Designing a nanobody against the iron transporter FeoA

This site on FeoA, an iron transport protein from the Terrabacteria group, mixes hydrophobic side chains with positively charged ones and exposed backbone. A binder has to cover the greasy parts while compensating any polar groups it takes away from water. Here the binder is a 123-residue nanobody. All structures and changes in binding below are computational predictions, not experimental observations.

Target sequence: MYLCDGTVGNSYKVKEIKLPINIEKRLEALGMTQGTPIEVLNSKGHGILIVKIRGTRFALGRNITKNILVG

Starting nanobody: EVQLVESGGGVVQPGGSLRLSCAASGFTISRAFMYWYRQAAGIERELIASISPRGRISYVDSVKGRFTISRDNSENTMYLQMNSLRAEDTGLYYCASDYIYLYDGERVFDFYWGQGTLVTVSS

Numbering is sequential along each chain, with no antibody scheme applied. The nanobody makes most of its contacts through CDR3, with help from CDR1 and the framework. Each round mutates the running best, initially the starting nanobody, and is compared with it.

Round 1. With p.Phe111Gln in CDR3, predicted affinity is lower. The phenylalanine lies against target Pro20 and Ile23. Glutamine keeps Ile23 and the hydrogen bond from its backbone to target Asn63, but loses Pro20. A polar amide probably covers this nonpolar patch less well than a ring, and Phe111 stays.

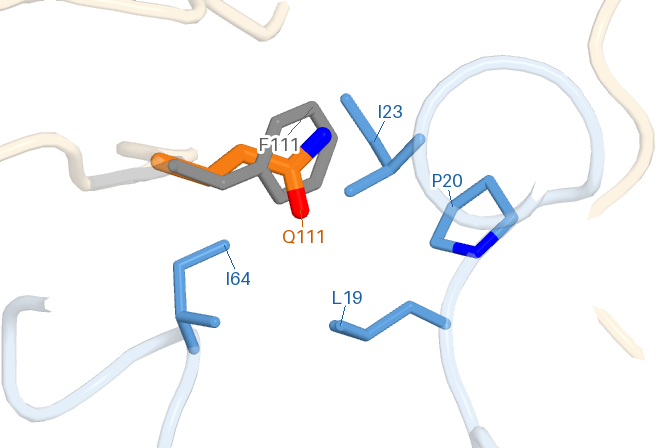
p.Phe111Gln, with the old side chain in gray, the new one in orange, and target Leu19, Pro20, Ile23 and Ile64 in blue. Only one of the repeated predictions is pictured each time, with dashes for its possible hydrogen bonds; the text counts only contacts that most of the models share.

Round 2. The CDR3 mutation p.Arg107Tyr leaves predicted affinity about the same. Both residues only graze target Ala59, so exchanging a positive charge for an aromatic ring seems to have little to act on. Arg107 is retained.

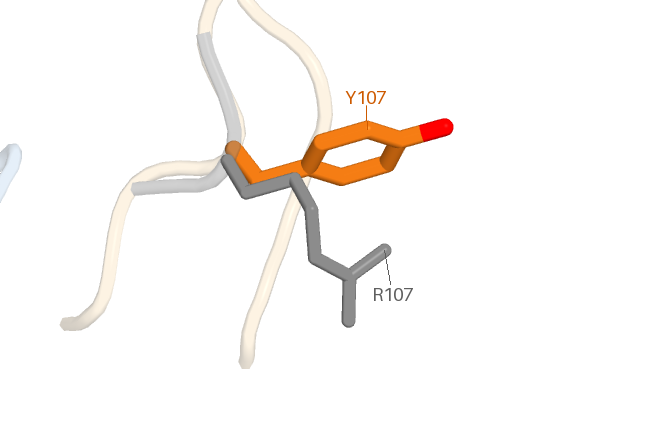
p.Arg107Tyr, with no target residue near enough to draw.

Round 3. Predicted affinity hardly moves with p.Glu106Trp in CDR3. Glutamate touches target Lys44 and Ile50 and forms a salt bridge with target Arg57. Tryptophan instead rests against target Ile50, Arg57 and Ala59. Its broad ring may make up for the lost charge pair, or the position may simply contribute little. Glu106 stays.

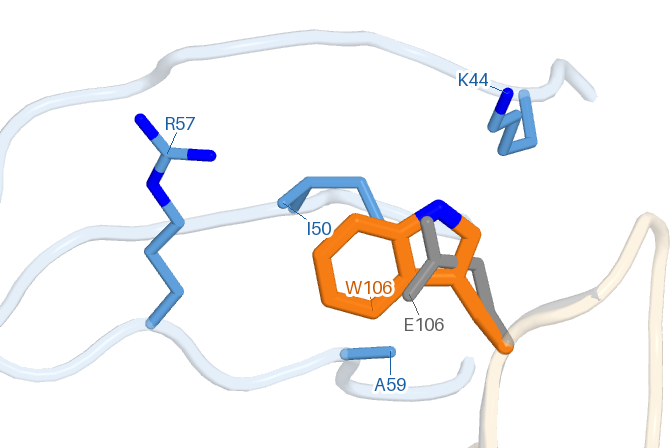
p.Glu106Trp beside target Lys44, Ile50, Arg57 and Ala59.

Round 4. After p.Phe109Ile in CDR3, predicted affinity is essentially unchanged. The ring contacts target Arg26, Leu27 and Ile64, whereas isoleucine contacts Leu60 and Ile64. Both make main-chain hydrogen bonds with the backbone of target Ala59 and Gly61, which may be why a different hydrophobic shape is tolerated. The mutation is not kept.

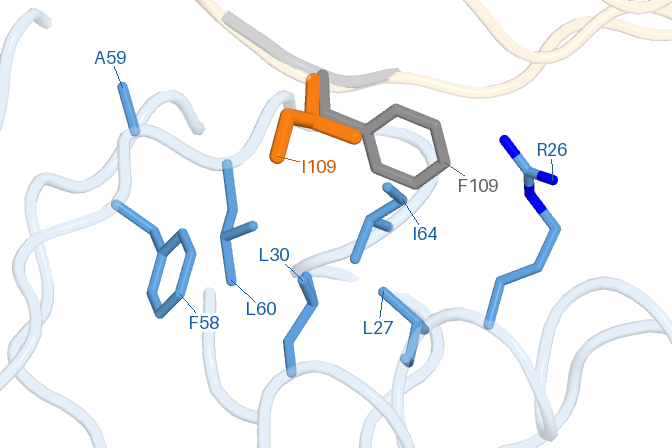
p.Phe109Ile among target residues including Arg26, Leu27, Leu60 and Ile64.

Round 5. Combining p.Tyr35Phe in CDR1 with p.Tyr101Phe, p.Tyr103His and p.Arg107Lys in CDR3 gives lower predicted affinity. Without its hydroxyl, binder residue 35 cannot hydrogen-bond to target Arg26. His103 keeps target Lys44 but loses Ile48 and a hydrogen bond to His46, and binder Asp104 stops packing against Lys44. Phe101 sits more fully on Ile48, while Lys107 stays marginal. The losses plausibly outweigh that gain, though no mutation is isolated. All are discarded.

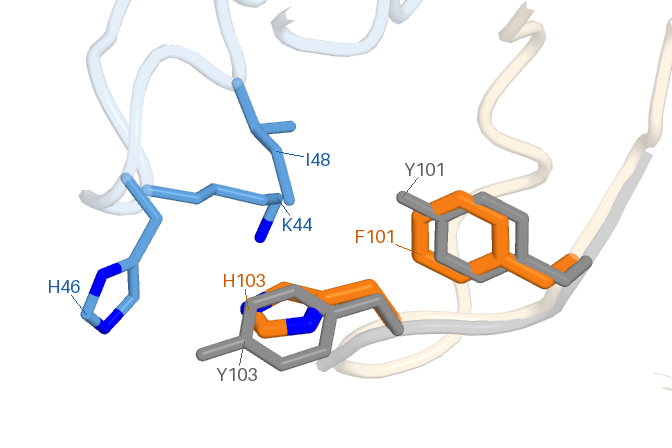
p.Tyr103His and p.Tyr101Phe near target Lys44, His46 and Ile48.

Round 6. With p.Asp98Tyr in CDR3, predicted affinity increases greatly. Aspartate touches target Ile23 and forms a salt bridge with target Arg26. Tyrosine gives up that bridge and lies against both residues, while binder Phe109 loses contact with target Ile64. A ring can cover an isoleucine and the long arginine side chain alike, and it probably avoids the cost of partly burying a carboxylate. This becomes the running best.

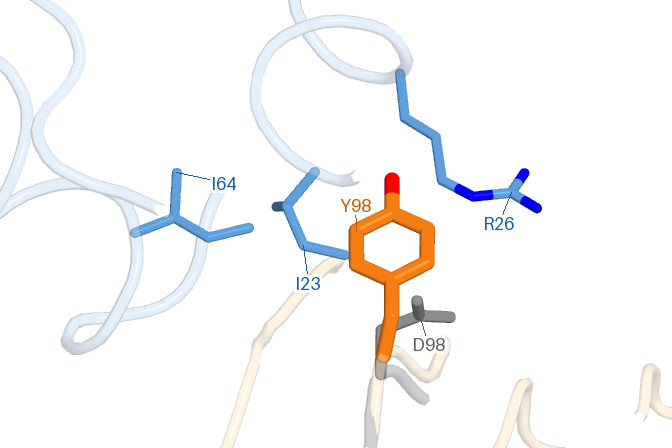
p.Asp98Tyr with target Ile23, Arg26 and Ile64.

Round 7. When p.Phe33Leu in CDR1 joins p.Tyr101Ser, p.Tyr103Ala and p.Arg107Gly in CDR3, predicted affinity decreases. Leu33 still meets target Arg26 and Gly107 still grazes target Ala59, but Ser101 and Ala103 have no lasting contact. Binder Glu106 gains a salt bridge to target Lys44 and leaves target Ile50. Removing the Tyr103 ring from target Lys44 and Ile48 is a plausible cause, though not separately tested. The set is dropped.

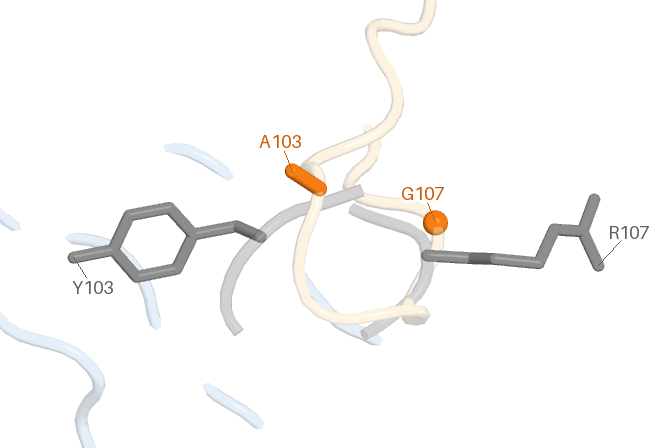
p.Tyr103Ala and p.Arg107Gly, with the old binder overlaid on the new pose and no target residue close enough to show.

Round 8. The CDR1 mutation p.Phe33Asp makes no clear difference to predicted affinity. Ring packing against target Arg26 gives way to a salt bridge with it. From this position, the two ways of engaging an arginine appear roughly equivalent. Phe33 remains.

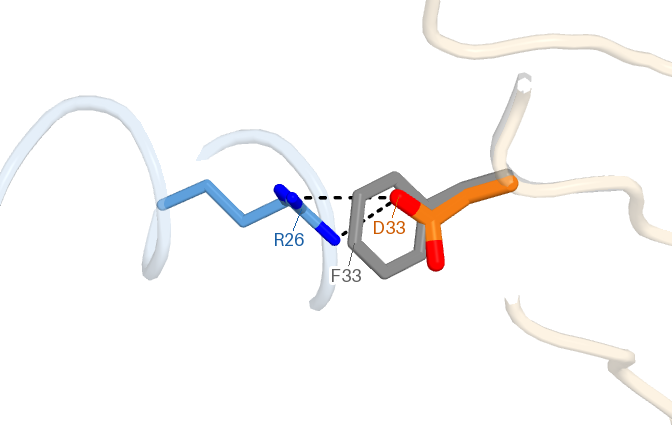
p.Phe33Asp next to target Arg26.

Round 9. With p.Arg31Gly in CDR1, p.Arg56Gly in CDR2, and p.Asp104Arg and p.Phe109Leu in CDR3, predicted affinity is higher. Positions 31 and 56 have no persistent target contact before or after. Residue 104 loses its salt bridge to target Lys44 and now only brushes it, while binder Glu106 picks up a bridge to that lysine. Leu109 preserves the backbone bonds and the contact with target Leu60, and adds target Ile64. Better packing or less positive charge near a basic site could contribute, but the credit cannot be divided. All four mutations carry forward.

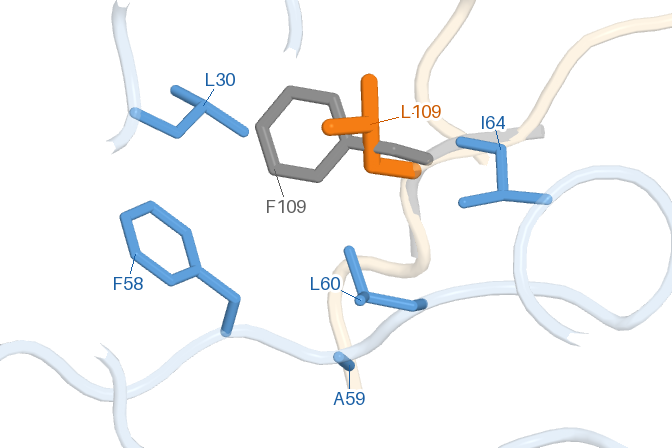
p.Phe109Leu with target Leu30, Phe58, Ala59, Leu60 and Ile64.

Round 10. Adding p.Ser52Thr in CDR2 and p.Tyr98Glu, p.Tyr103Phe and p.Arg104Asp in CDR3 lowers predicted affinity. Glu98 and Asp104 form salt bridges with target Arg26 and Lys44, respectively, but binder Tyr35 loses its hydrogen bond to Arg26 and binder Glu106 its bridge to Lys44. Phe103 packs as tyrosine does, and Thr52 makes no stable contact. A carboxylate beside target Ile23 is a reasonable suspect, given round 6. Nothing is kept.

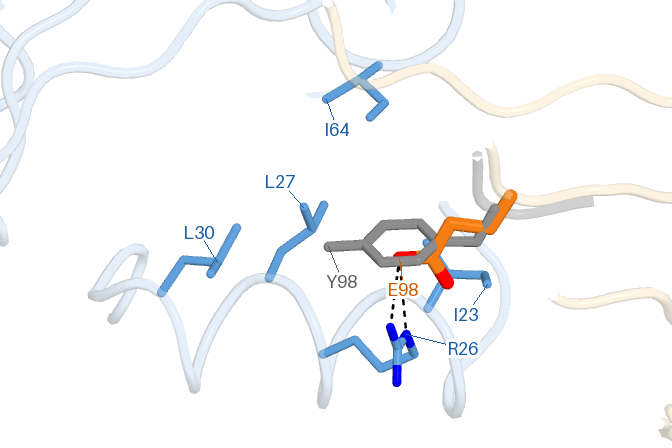
p.Tyr98Glu among target Ile23, Arg26, Leu27, Leu30 and Ile64.

Round 11. For p.Arg54Lys in CDR2, predicted affinity holds steady. The charge is conserved, and neither side chain consistently reaches FeoA. The backbone of binder Arg104 gains a hydrogen bond to target Lys44 without evident benefit. Arg54 stays.

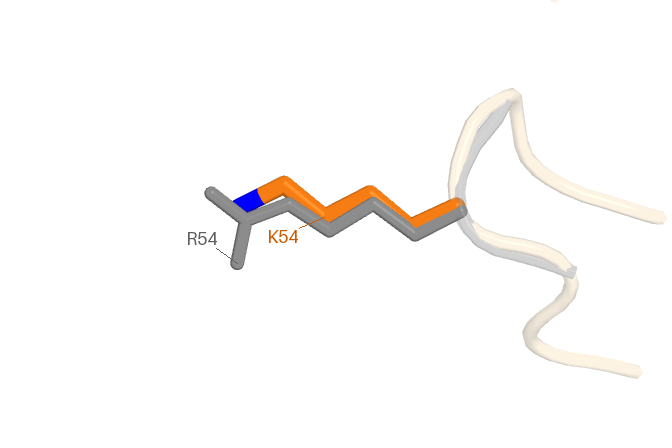
p.Arg54Lys, with no target residue within drawing distance.

Round 12. Together, p.Tyr35Phe in CDR1 and p.Tyr98Trp, p.Tyr103Phe and p.Leu109Lys in CDR3 decrease predicted affinity. Trp98 additionally reaches target Leu27 and Ile64, Phe103 keeps its contacts, and binder Arg104 gains hydrogen bonds to target Lys44. However, Phe35 loses the bond to target Arg26, and Lys109, its backbone still paired, shifts from target Leu60 and Ile64 to Leu30 and Phe58. The missing hydroxyl or a charge among hydrophobic residues may be responsible, and tryptophan's own effect is unknown. The running best stands.

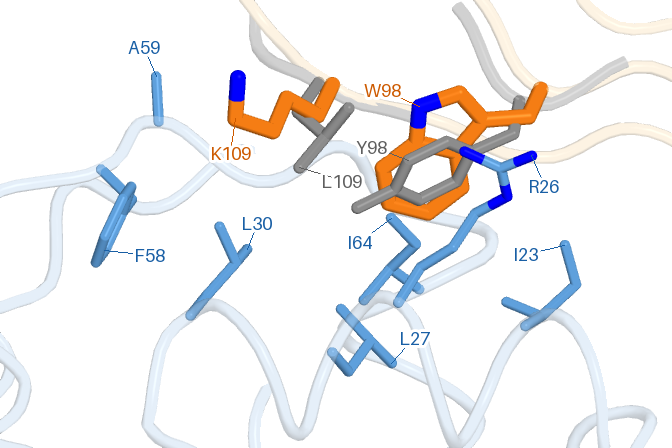
p.Leu109Lys and p.Tyr98Trp with target residues including Ile23, Arg26, Leu30 and Phe58.

Round 13. Shortening a CDR3 acid with p.Glu106Asp leaves predicted affinity level. Aspartate retains the salt bridge to target Lys44, but loses the one to Arg57 and the packing against Lys44 and Ile50. As in round 3, the bridge to Arg57 looks dispensable. Glu106 is retained.

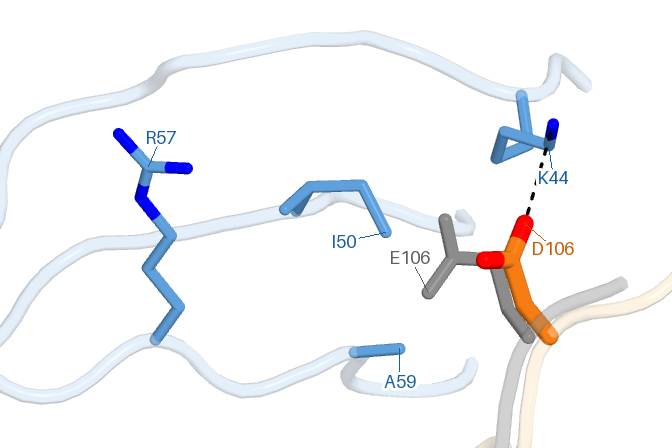
p.Glu106Asp near target Lys44, Ile50, Arg57 and Ala59.

Round 14. With the CDR3 reversion p.Tyr98Asp, predicted affinity is much lower. The salt bridge to target Arg26 returns in place of ring packing, and contact with target Ile23 persists. Binder Arg104 also gains a backbone hydrogen bond to target Lys44. This mirrors round 6 in a newer background, supporting the inference that a ring suits this spot better than a charge pair. Tyr98 stays.

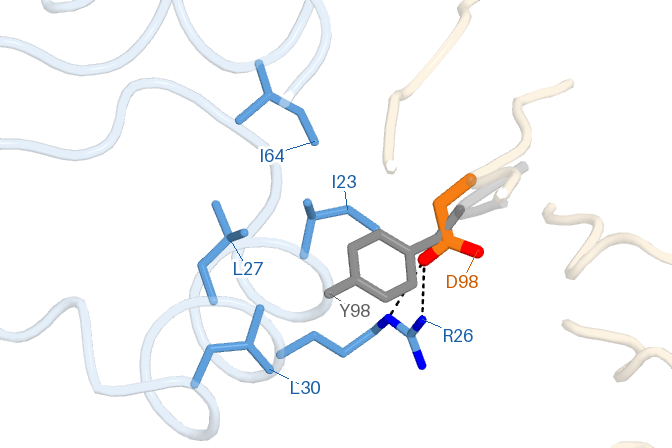
p.Tyr98Asp beside target Ile23, Arg26, Leu27, Leu30 and Ile64.

Round 15. After p.Val108Trp in CDR3, predicted affinity decreases sharply. Valine nestles against target Ile48, Ala59 and Leu60, while tryptophan keeps only Ala59. Binder Tyr103 comes off target Lys44 and Ile48, and binder Glu106 stops packing against Lys44. Binder Arg107 and Leu109 now meet target Phe58, and Arg107 pairs its backbone with Ala59. The indole is probably too large for the space and displaces the loop. Val108 remains.

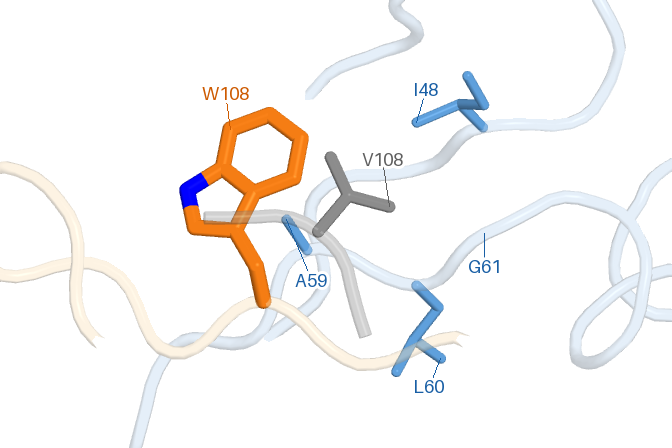
p.Val108Trp with target Ile48, Ala59, Leu60 and Gly61.

Round 16. The combination of p.Ile57Thr in CDR2 with p.Tyr103Ile, p.Leu109Phe and p.Phe111Tyr in CDR3 gives far lower predicted affinity. Ile103 loses target Lys44 and merely skims Ile48, Phe109 trades target Leu60 and Ile64 for Leu30, and Tyr111 loses the contact that Phe111 now has with target Leu19. The salt bridge from binder Glu106 to Lys44 also goes, while binder position 57 stays out of steady contact. Several packing losses probably add up, and the set is rejected.

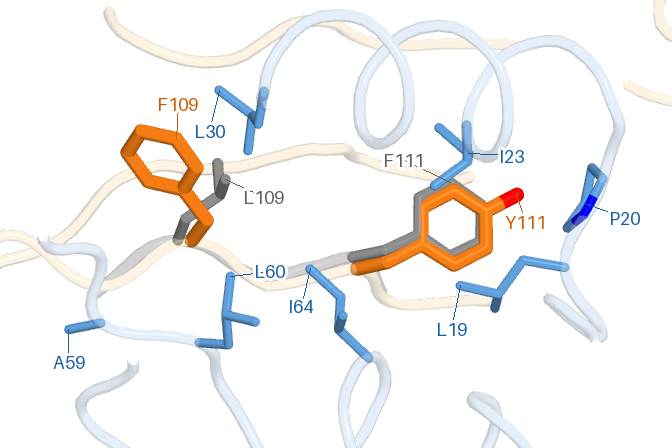
p.Leu109Phe and p.Phe111Tyr with target residues including Leu19, Pro20, Leu30 and Leu60.

Round 17. With p.Asp110Ile in CDR3, predicted affinity decreases steeply. Aspartate sits against target Gly61 and Asn63 and hydrogen-bonds to the backbone of Arg62, Asn63 and Ile64. These residues begin a helix, where free amide groups welcome a carboxylate. Isoleucine cannot supply such a cap, which likely explains the result, although the mutant cannot be placed reliably enough to read its contacts. Asp110 stays.

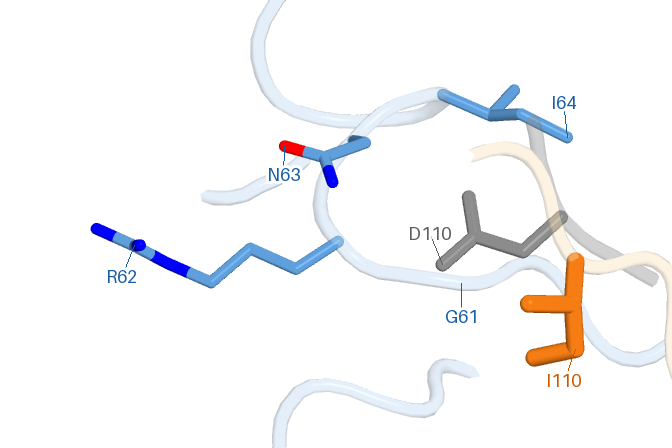
p.Asp110Ile at target Gly61, Arg62, Asn63 and Ile64.

Round 18. The CDR3 mutation p.Tyr112Asn increases predicted affinity. Either side chain only brushes target Asn63. Binder Arg104 gains hydrogen bonds with target Lys44, and binder Leu109 loses target Ile64. Similar Arg104 bonds appear in rounds that bring no improvement, so the contacts do not explain this gain. The mutation joins the running best.

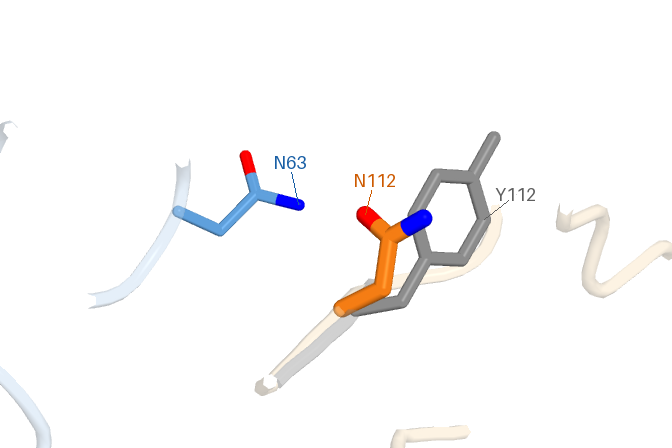
p.Tyr112Asn beside target Asn63.

Round 19. With p.Phe33Arg and p.Tyr35Arg in CDR1, plus p.Tyr103Val and p.Arg107Lys in CDR3, predicted affinity is far lower. Both new arginines bring positive charge close to target Arg26, replacing ring packing and a hydrogen bond. Val103 scarcely reaches target Lys44 and Ile48, binder Arg104 and Glu106 each lose a polar interaction with Lys44, and Lys107 remains peripheral. Repulsion and lost packing probably both contribute. None is carried forward.

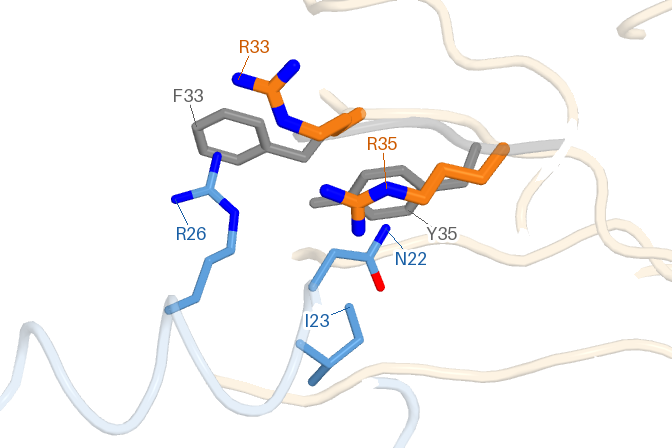
p.Tyr35Arg and p.Phe33Arg near target Asn22, Ile23 and Arg26.

The best design overall comes from round 18 and carries p.Arg31Gly, p.Arg56Gly, p.Asp98Tyr, p.Asp104Arg, p.Phe109Leu and p.Tyr112Asn. Its predicted affinity is far higher than that of the starting nanobody, and its interface is modelled with confidence.

Final nanobody: EVQLVESGGGVVQPGGSLRLSCAASGFTISGAFMYWYRQAAGIERELIASISPRGGISYVDSVKGRFTISRDNSENTMYLQMNSLRAEDTGLYYCASYYIYLYRGERVLDFNWGQGTLVTVSS

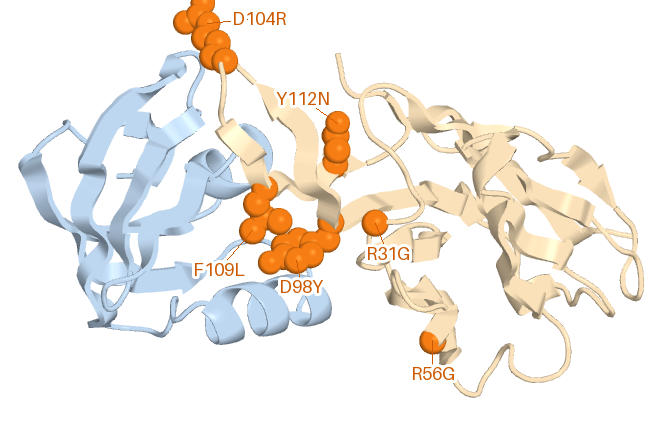
The final complex, with FeoA in pale blue, the nanobody in pale orange, and side chains that differ from the start as orange spheres.

Around target Ile23 and Arg26, the predictions favor aromatic cover. The clearest preference is tyrosine over aspartate at binder position 98, even at the cost of a salt bridge. Binder Phe111 covers target Leu19, Pro20 and Ile23, and binder Tyr35 offers Arg26 a hydroxyl, although its value is tested only in combinations. Framework Tyr37, Leu47 and Trp113 complete the contact around target Pro20 and Asn22, but are never varied.

Along the target's strands and the short helix that follows, the predictions favor a compact valine at binder position 108, a hydrophobic residue with paired backbone at 109, and a helix-capping aspartate at 110. Combined mutations also point to a tyrosine-sized ring at 103. Binder positions 33, 54, 106 and 107 tolerate the single mutations tried. The changes to avoid are bulk at 108, loss of the cap at 110, an acid at 98, glutamine at 111 and, less certainly, positive charge at 109 or facing target Arg26.